Minibinder designs against an aminoglycoside 6-adenylyltransferase

The binder covers a largely helical surface of the aminoglycoside 6-adenylyltransferase from Methylomusa anaerophila, where aromatic side chains lie among polar and charged ones. All structures and outcomes here are inferred by computation, and none is measured.

Target sequence: MFCLIKTTAAGFCRPCLPPAISTGISSRPRHSFFYSCCNNFWWCLNNVAKGIARDELPYVMHMLNEVVRAELHYMIEWYIGIQHGFNLSTGKNGKYFKQYLPPELYAQYAATYSGSNYTDIGTAVDVMCDLFHTIALAVAAHFDFIYRQEEEDGMREYLRMVKE

Starting binder, 89 residues: MTLKEILEKAGVDVDDDYFVDISLKLVLGKKDKDGNPKGVALARVVSADGSNAKILMFSPEQSKKLFDIVKENGLSDDDDNLYIDLDFF

Modelled complex:
């Protein structure tokens, strides 16, 4: 089990996620997987915000679009599983998200992408946070999981302070 | 010095469910015009097996105490003190 945490590549607790992420297969989440996903999503945004403040564009884009986005994809896959049934292929790297997501959520998802302009990146981060909040609450409600709103609130305040 | 010890010195009640031996701690120390800490501090605490993780958010008052403890104990050499990152693994 990958819960030994001497070191992670990003200095994060690596959650014990289902192996379906690389295959794009939606699996039923355990509470610990949902929990670690939320924790990783919110925490890793600190690296994005500090990278922006330090003008480290390649680092920012890596953290946002590979590290943080992976957690968003897990949550979207769980959401799709709730709506359409688990053990469904959502496509490698989200290929089939447009097919399965309601049009308004897919439009939000598409708006999480930006170019290299930091103002546009910041806007995309805000959209990504709002989307994650919306779908994570839906997943939590379906499985009777606890969504730790205080973790989101703390990170959003941190992001605001770093911008100032 | 451990993250738990720092939190306890700052008057933060550390719940029995925490295992802080490998936590990455993020303490944000932003200074106002007088050099006093102004900002928010967050910590990430993780159980030893990685199955439970929390982000702890601190009030402005607690964040100031955390900044003072970090500086008083020589845990940060960052001269600008805008962003203080501590690792406890």

The starting binder lays its second and third strands across this surface. Its Leu42 rests on target Gly154, Met155 and Tyr158, and its Ile55 on target Trp42, Trp43 and Glu151. Replacements are always in the binder. Each design is built on and compared with the reference, the best sequence so far.

1. Leu26Asn and Lys54Arg change the first and third strands. Leu26 grazes target Tyr158, and Lys54 lightly touches target Asn39, Arg148 and Glu151. Our model estimates that the pair diminishes binding. No reliable pose emerges, so there are no new contacts to explain the loss.

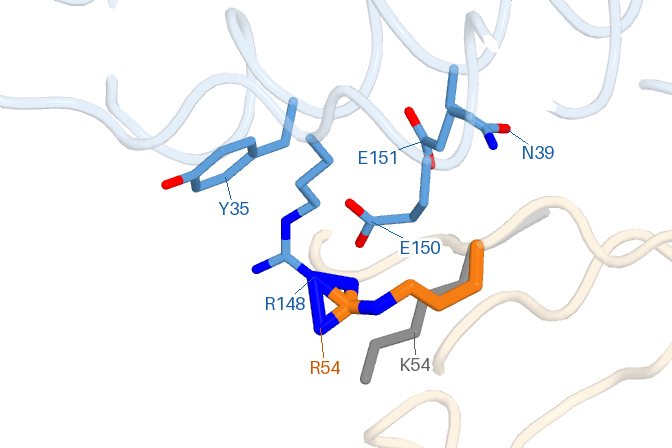
Lys54Arg near target Asn39, Arg148, Glu150 and Glu151, with the old side chain gray, the new one orange and target residues blue. These views use one predicted model apiece and draw its polar contacts as dashes; the text counts only contacts that most of the models share.

2. Leu26Asn and Lys54Arg are joined by Ser59Thr, at a loop position with no lasting target contact. From what the model says, this combination likely diminishes binding. The pose is again uncertain, so the added threonine does not appear to rescue the pair.

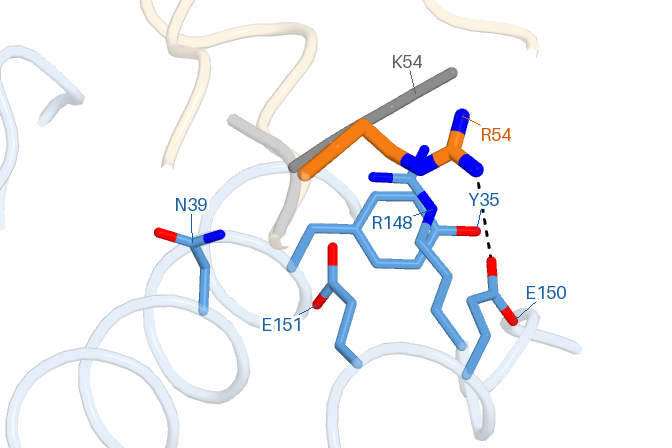
Lys54Arg with target Tyr35, Asn39, Arg148, Glu150 and Glu151.

3. Leu24Asn and Lys25Met replace first-strand residues that stay clear of the target, while Lys54Arg revisits the lysine near target Arg148 and Glu151. With these applied, binding is presumably enhanced, and this design becomes the reference. In a shifted pose, binder Arg54 forms salt bridges with target Glu150 and Glu151 and lies against Arg148 despite their like charges. Arginine's broad charged group may suit this acidic spot, but it also appears in designs 1 and 2, so it cannot take sole credit.

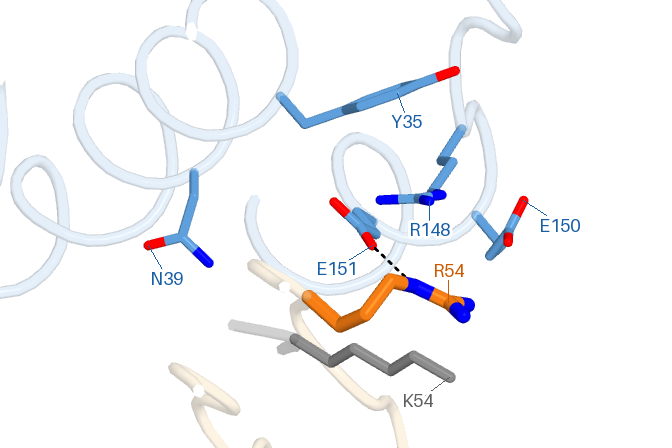
Lys54Arg beside target Arg148, Glu150 and Glu151.

4. Asp78Val, Asp85Val and Phe89Tyr alter loops near the binder's C-terminus. Only Asp85 engages the target, through a salt bridge to Lys50. The trio seems to diminish predicted affinity. None of the new residues holds a contact, and as the pose moves, binder Arg54 also loses target Glu151. Valine cannot pair with a charge, and the lost salt bridges may account for the decline.

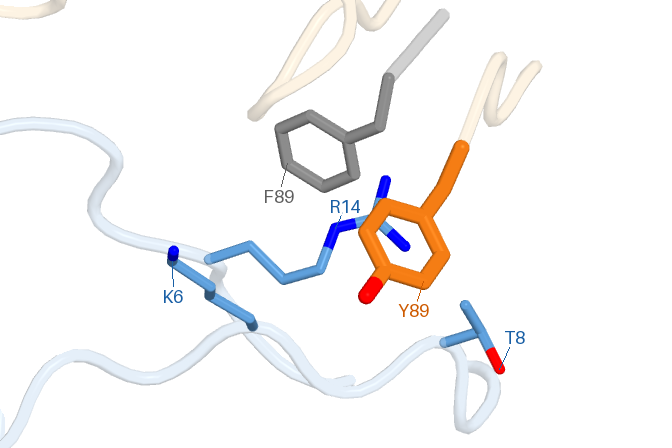
Phe89Tyr with target Lys6, Thr8 and Arg14, the old binder overlaid on the new pose.

5. Leu26Ala, Arg44Met and Ile55Leu span three strands. Leu26 now has no stable contact. Arg44 hydrogen-bonds to target Asn39, Asn40 and the Phe12 backbone and leans on Trp43, while Ile55 sits against target Asn39, Trp42, Trp43 and Glu151. Our model estimates that these replacements greatly diminish binding. Ala26 and Met44 both reach target Trp43, and Leu55 keeps most of isoleucine's contacts. However, the hydrogen bonds at position 44 disappear, as does binder Arg54's bridge to target Glu151, suggesting that nonpolar contact is a poor substitute here.

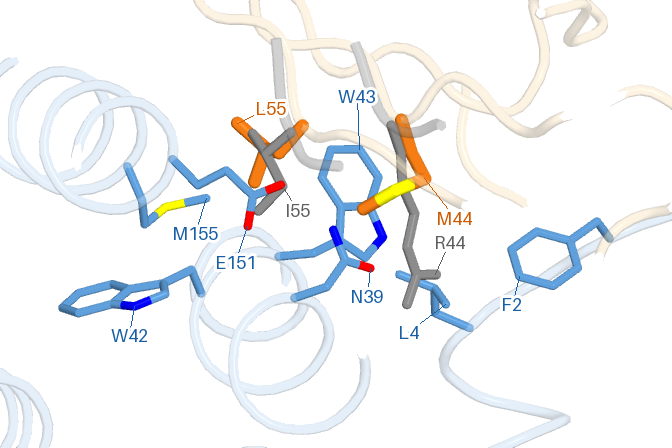
Arg44Met and Ile55Leu among target Asn39, Trp42, Trp43 and Glu151.

6. Gly39Tyr changes a loop residue that brushes target Met161, and Arg44His replaces the arginine bonded to the target's asparagine pair. From what the model says, the two together likely have little effect on binding, and the reference stays. Tyr39 remains marginal, while His44 keeps a hydrogen bond to target Asn39 and contact with Trp43. The shifted pose also pairs binder Asp77 with target Arg54. Histidine's polar ring may cover part of arginine's role.

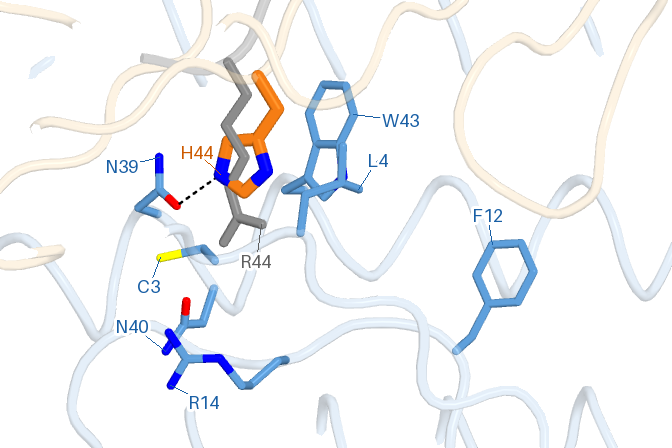
Arg44His near target Phe12, Asn39, Asn40 and Trp43.

7. Tyr18Leu, Leu26Asn and Ser59Thr all replace residues without a persistent target contact. With these applied, binding is presumably enhanced, and all three enter the reference. The binder resettles with Asn26 on target Trp43, Leu28 on target Trp43 and Asn46, and Arg44 on target Ile5, although its Arg54 loses the bridge to target Glu151. The added packing may explain the gain. Asn26 and Thr59 also occur in design 2, so their value apparently depends on the surrounding sequence.

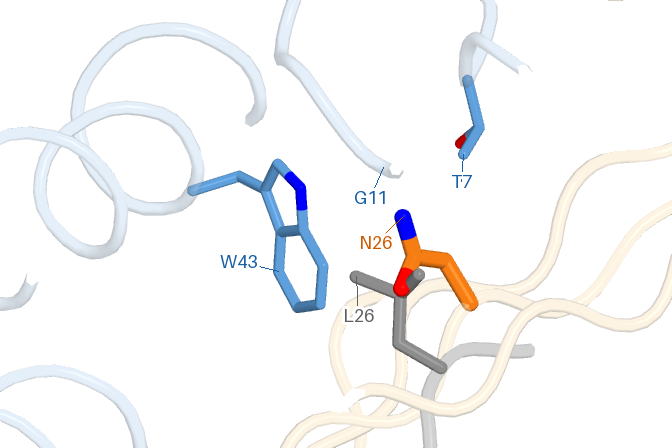
Leu26Asn with target Thr7, Gly11 and Trp43, the old binder overlaid on the new pose.

8. Ala43Phe and Arg44Met change neighbors on the second strand. Ala43 skims target Trp43, and Arg44 lies against target Ile5 and Trp43. The pair seems to diminish predicted affinity sharply. Phe43 adds no real contact, Met44 touches target Asn39 and Trp43, and binder Asp85 loses its bridge to target Lys50. Methionine may again be too nonpolar for this spot, though the bulky phenylalanine could also contribute.

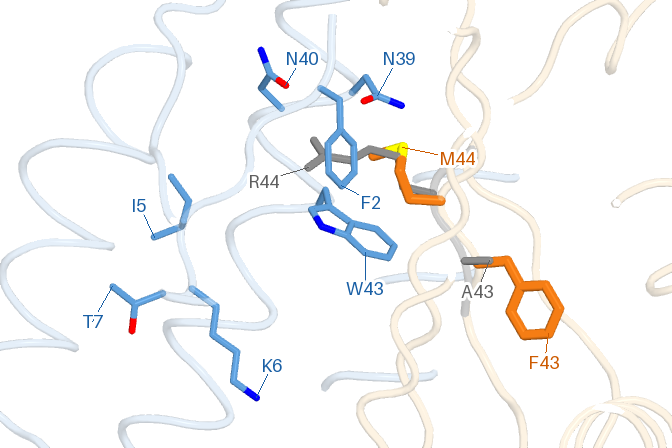
Arg44Met and Ala43Phe near target Ile5, Asn39, Asn40 and Trp43.

9. Leu28Met, Lys38Tyr and Leu42Ala come next. Leu28 contacts target Trp43, Asn46 and Tyr158, Lys38 grazes target Met161, and Leu42 nestles among target Trp43, Gly154, Met155 and Tyr158. Our model estimates that this set greatly diminishes binding. In the altered pose, Met28 reaches only target Val162, Tyr38 makes no lasting contact, and Ala42 retains just target Tyr158. Losing both leucines probably leaves the hydrophobic center underfilled.

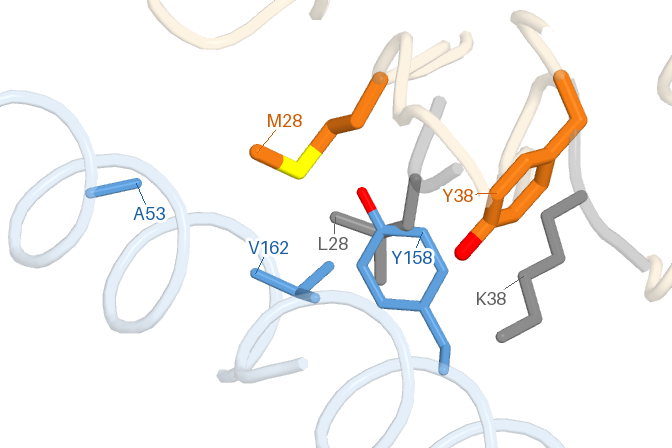
Leu28Met and Lys38Tyr with target Tyr158 and Val162, the old binder overlaid on the new pose.

10. Gly29Lys changes a loop residue just touching target Tyr158, and Leu42Tyr enlarges the leucine between target Trp43 and Tyr158. From what the model says, the pair likely diminishes binding severely. Lys29 finds no partner. Tyr42 keeps leucine's contacts and adds a hydrogen bond to the target Gly154 backbone, but binder Leu28 slips off target Trp43 and Asn46. The larger ring may displace the sheet, or the loop may need glycine's flexibility.

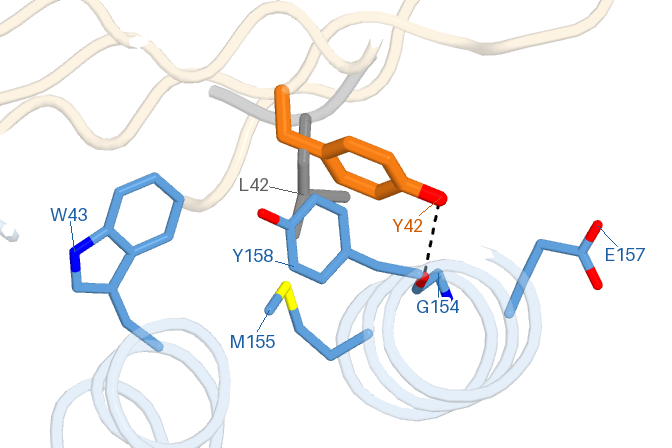
Leu42Tyr among target Trp43, Gly154, Met155 and Tyr158.

11. Leu42Trp, Arg44Gly and Asn52Ala replace two residues resting on target Trp43 and one that grazes target Arg148. With these applied, binding is presumably much reduced. Trp42 of the binder hydrogen-bonds to the target Gly154 backbone and reaches Glu157 and Met161, but leaves Trp43 and Met155. Gly44 hardly meets the target, and Ala52 has no stable contact. Uncovering target Trp43 is a plausible cause.

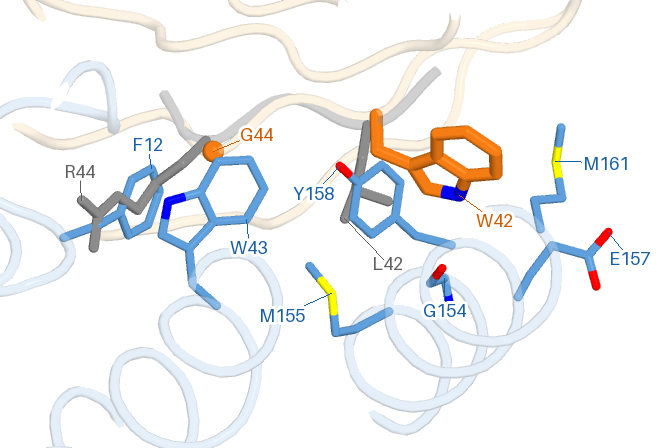
Leu42Trp and Arg44Gly with target Trp43, Gly154, Glu157, Tyr158 and Met161.

12. Asn26Ser and Arg44Gln change residues that touch target Trp43, and Ala53Met extends one lying loosely by target Asn39, Arg148 and Glu151. The set seems to diminish predicted affinity. Ser26 hydrogen-bonds to target Lys50 and Tyr158, Gln44 does so to target Asn39 and Trp43, and Met53 settles on target Ser36 and Asn39. Binder Met57 leaves target Glu157, but the contacts offer no clear explanation for the decline.

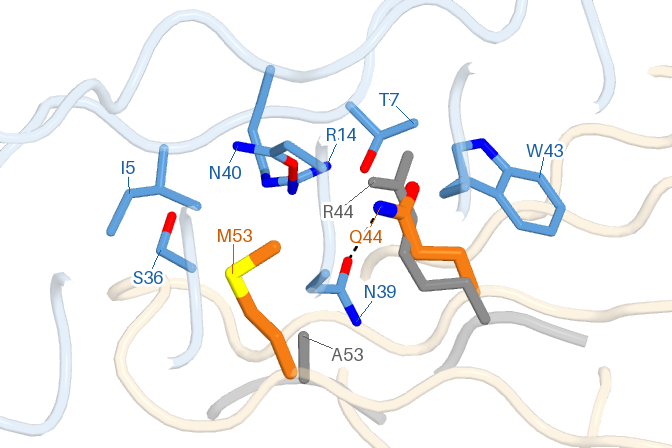
Arg44Gln and Ala53Met near target Ser36, Asn39, Asn40 and Trp43.

13. Lys38Ile and Asn52Tyr replace polar residues that brush target Met161 and Arg148, respectively. Our model estimates that the pair greatly diminishes binding. Neither new side chain engages the target, and binder Met57 leaves target Glu157 as the pose shifts. These small contact changes do not account for so large a loss.

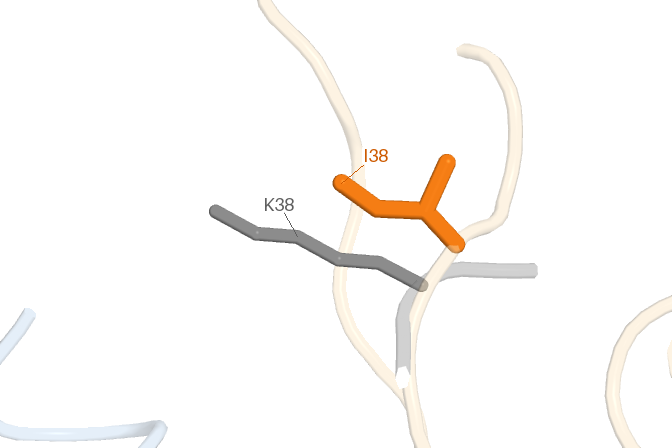
Lys38Ile, with no target residue close enough to draw.

14. Asp17Glu, in a loop, and Ser63Ala, in the second helix, change residues with no sustained target contact. From what the model says, they likely enhance binding, and both join the reference. Neither gains a contact, while binder Arg44 loses target Ile5 and binder Asp85 loses target Lys50. The interface does not explain the gain, though alanine generally favors helices and might steady the fold.

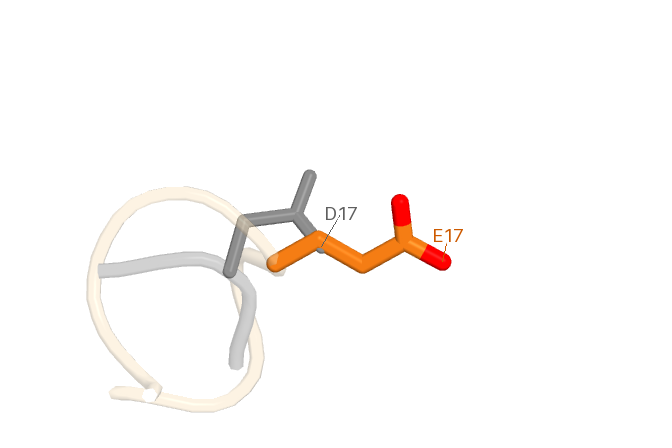
Asp17Glu, with no target residue within drawing range.

15. Asn26Phe replaces the asparagine on target Trp43, while Lys65Arg and Leu86Gln change residues that stay off the target. With these applied, binding is presumably enhanced, giving a new reference. Phe26 spreads over target Gly11, Phe12 and Trp43, Gln86 grazes target Arg54, and Arg65 remains unengaged. The adjusted pose restores binder Asp85's bridge to target Lys50, although binder Leu42 leaves target Trp43. A ring meeting the target's aromatic patch is the likeliest benefit, but it is not tested alone.

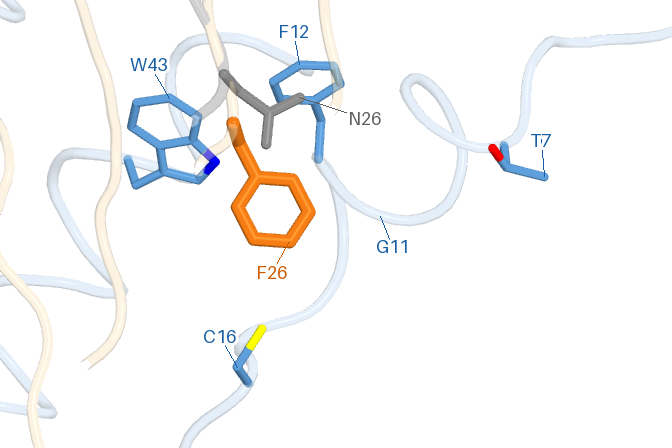
Asn26Phe beside target Gly11, Phe12 and Trp43.

16. Val40Leu, Arg44Leu and Arg54Ala come together. Val40 rests on target Glu157 and Met161, Arg44 hydrogen-bonds to target Asn39 and Asn40, and binder Arg54 lies along target Arg148. The trio seems to diminish predicted affinity steeply. Leu40 keeps only target Glu157, Leu44 meets target Phe12 and Trp43 without hydrogen bonds, and Ala54 makes only glancing contacts. Binder Phe26 also leaves target Trp43. Removing both arginines probably costs important polar interactions and packing.

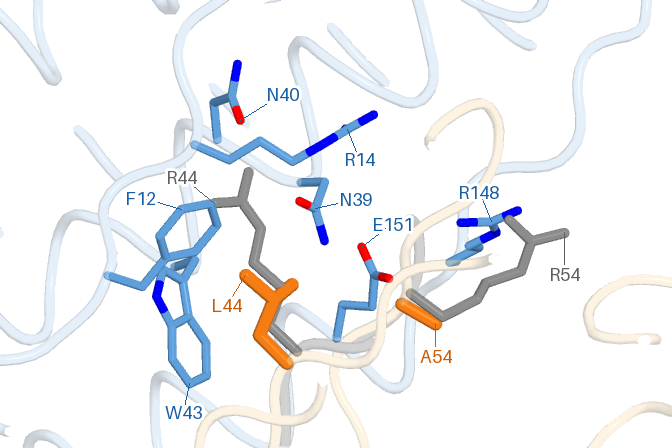
Arg44Leu and Arg54Ala with target Phe12, Asn39, Asn40, Trp43 and Arg148.

17. Arg44Asp reverses the charge facing target Asn39, Asn40 and Trp43. It comes with Ser51Asn, at a loop position off the target, and Met57Ile, where methionine covers target Gly154. Our model estimates that these replacements greatly diminish binding. No dependable pose remains to interpret, but a short acidic side chain may be unable to reproduce arginine's reach and bonding.

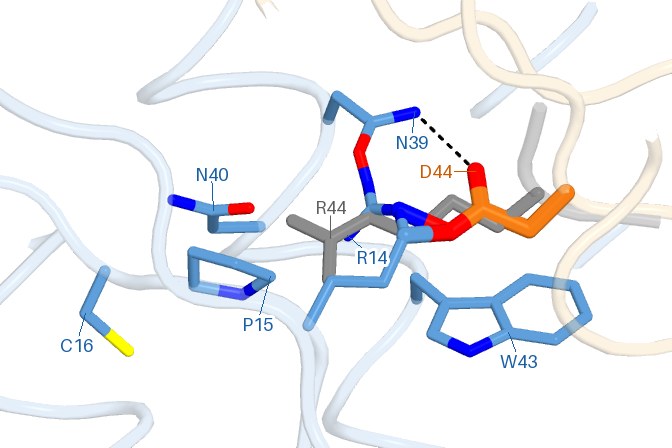
Arg44Asp near target Arg14, Asn39, Asn40 and Trp43.

Design 15 is the best overall, with a confidently modelled interface and far better predicted binding than the start. It carries Asp17Glu, Tyr18Leu, Leu24Asn, Lys25Met, Leu26Phe, Lys54Arg, Ser59Thr, Ser63Ala, Lys65Arg and Leu86Gln.

Final binder: MTLKEILEKAGVDVDDELFVDISNMFVLGKKDKDGNPKGVALARVVSADGSNARILMFTPEQAKRLFDIVKENGLSDDDDNLYIDQDFF

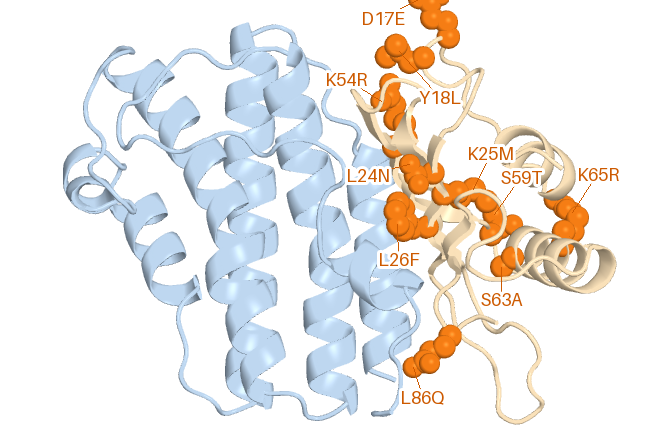
The final complex, with the target pale blue, the binder pale orange and side chains that differ from the start as orange spheres.

The predictions favor hydrophobic cover for the target's aromatic residues. Binder Phe26 and Leu28 meet target Phe12 and Trp43, Leu28 and Leu42 meet target Tyr158, and Ile55 meets target Trp42 and Trp43 while bonding through its backbone to Glu151. Binder Val40 and Met57 extend this cover over target Met161 and Gly154. Around that center, the predictions favor polar partners: arginine at 44 for target Asn39 and Asn40, with histidine apparently tolerated, arginine at 54 beside target Arg148, and aspartates at 85 and 87 for target Lys50 and Arg54.

They argue against nonpolar, tiny or acidic residues at binder position 44, against alanine or large aromatics in place of Leu42, and against hydrophobic replacements for Lys38 and Asn52. Because every design combines replacements, these preferences remain inferences.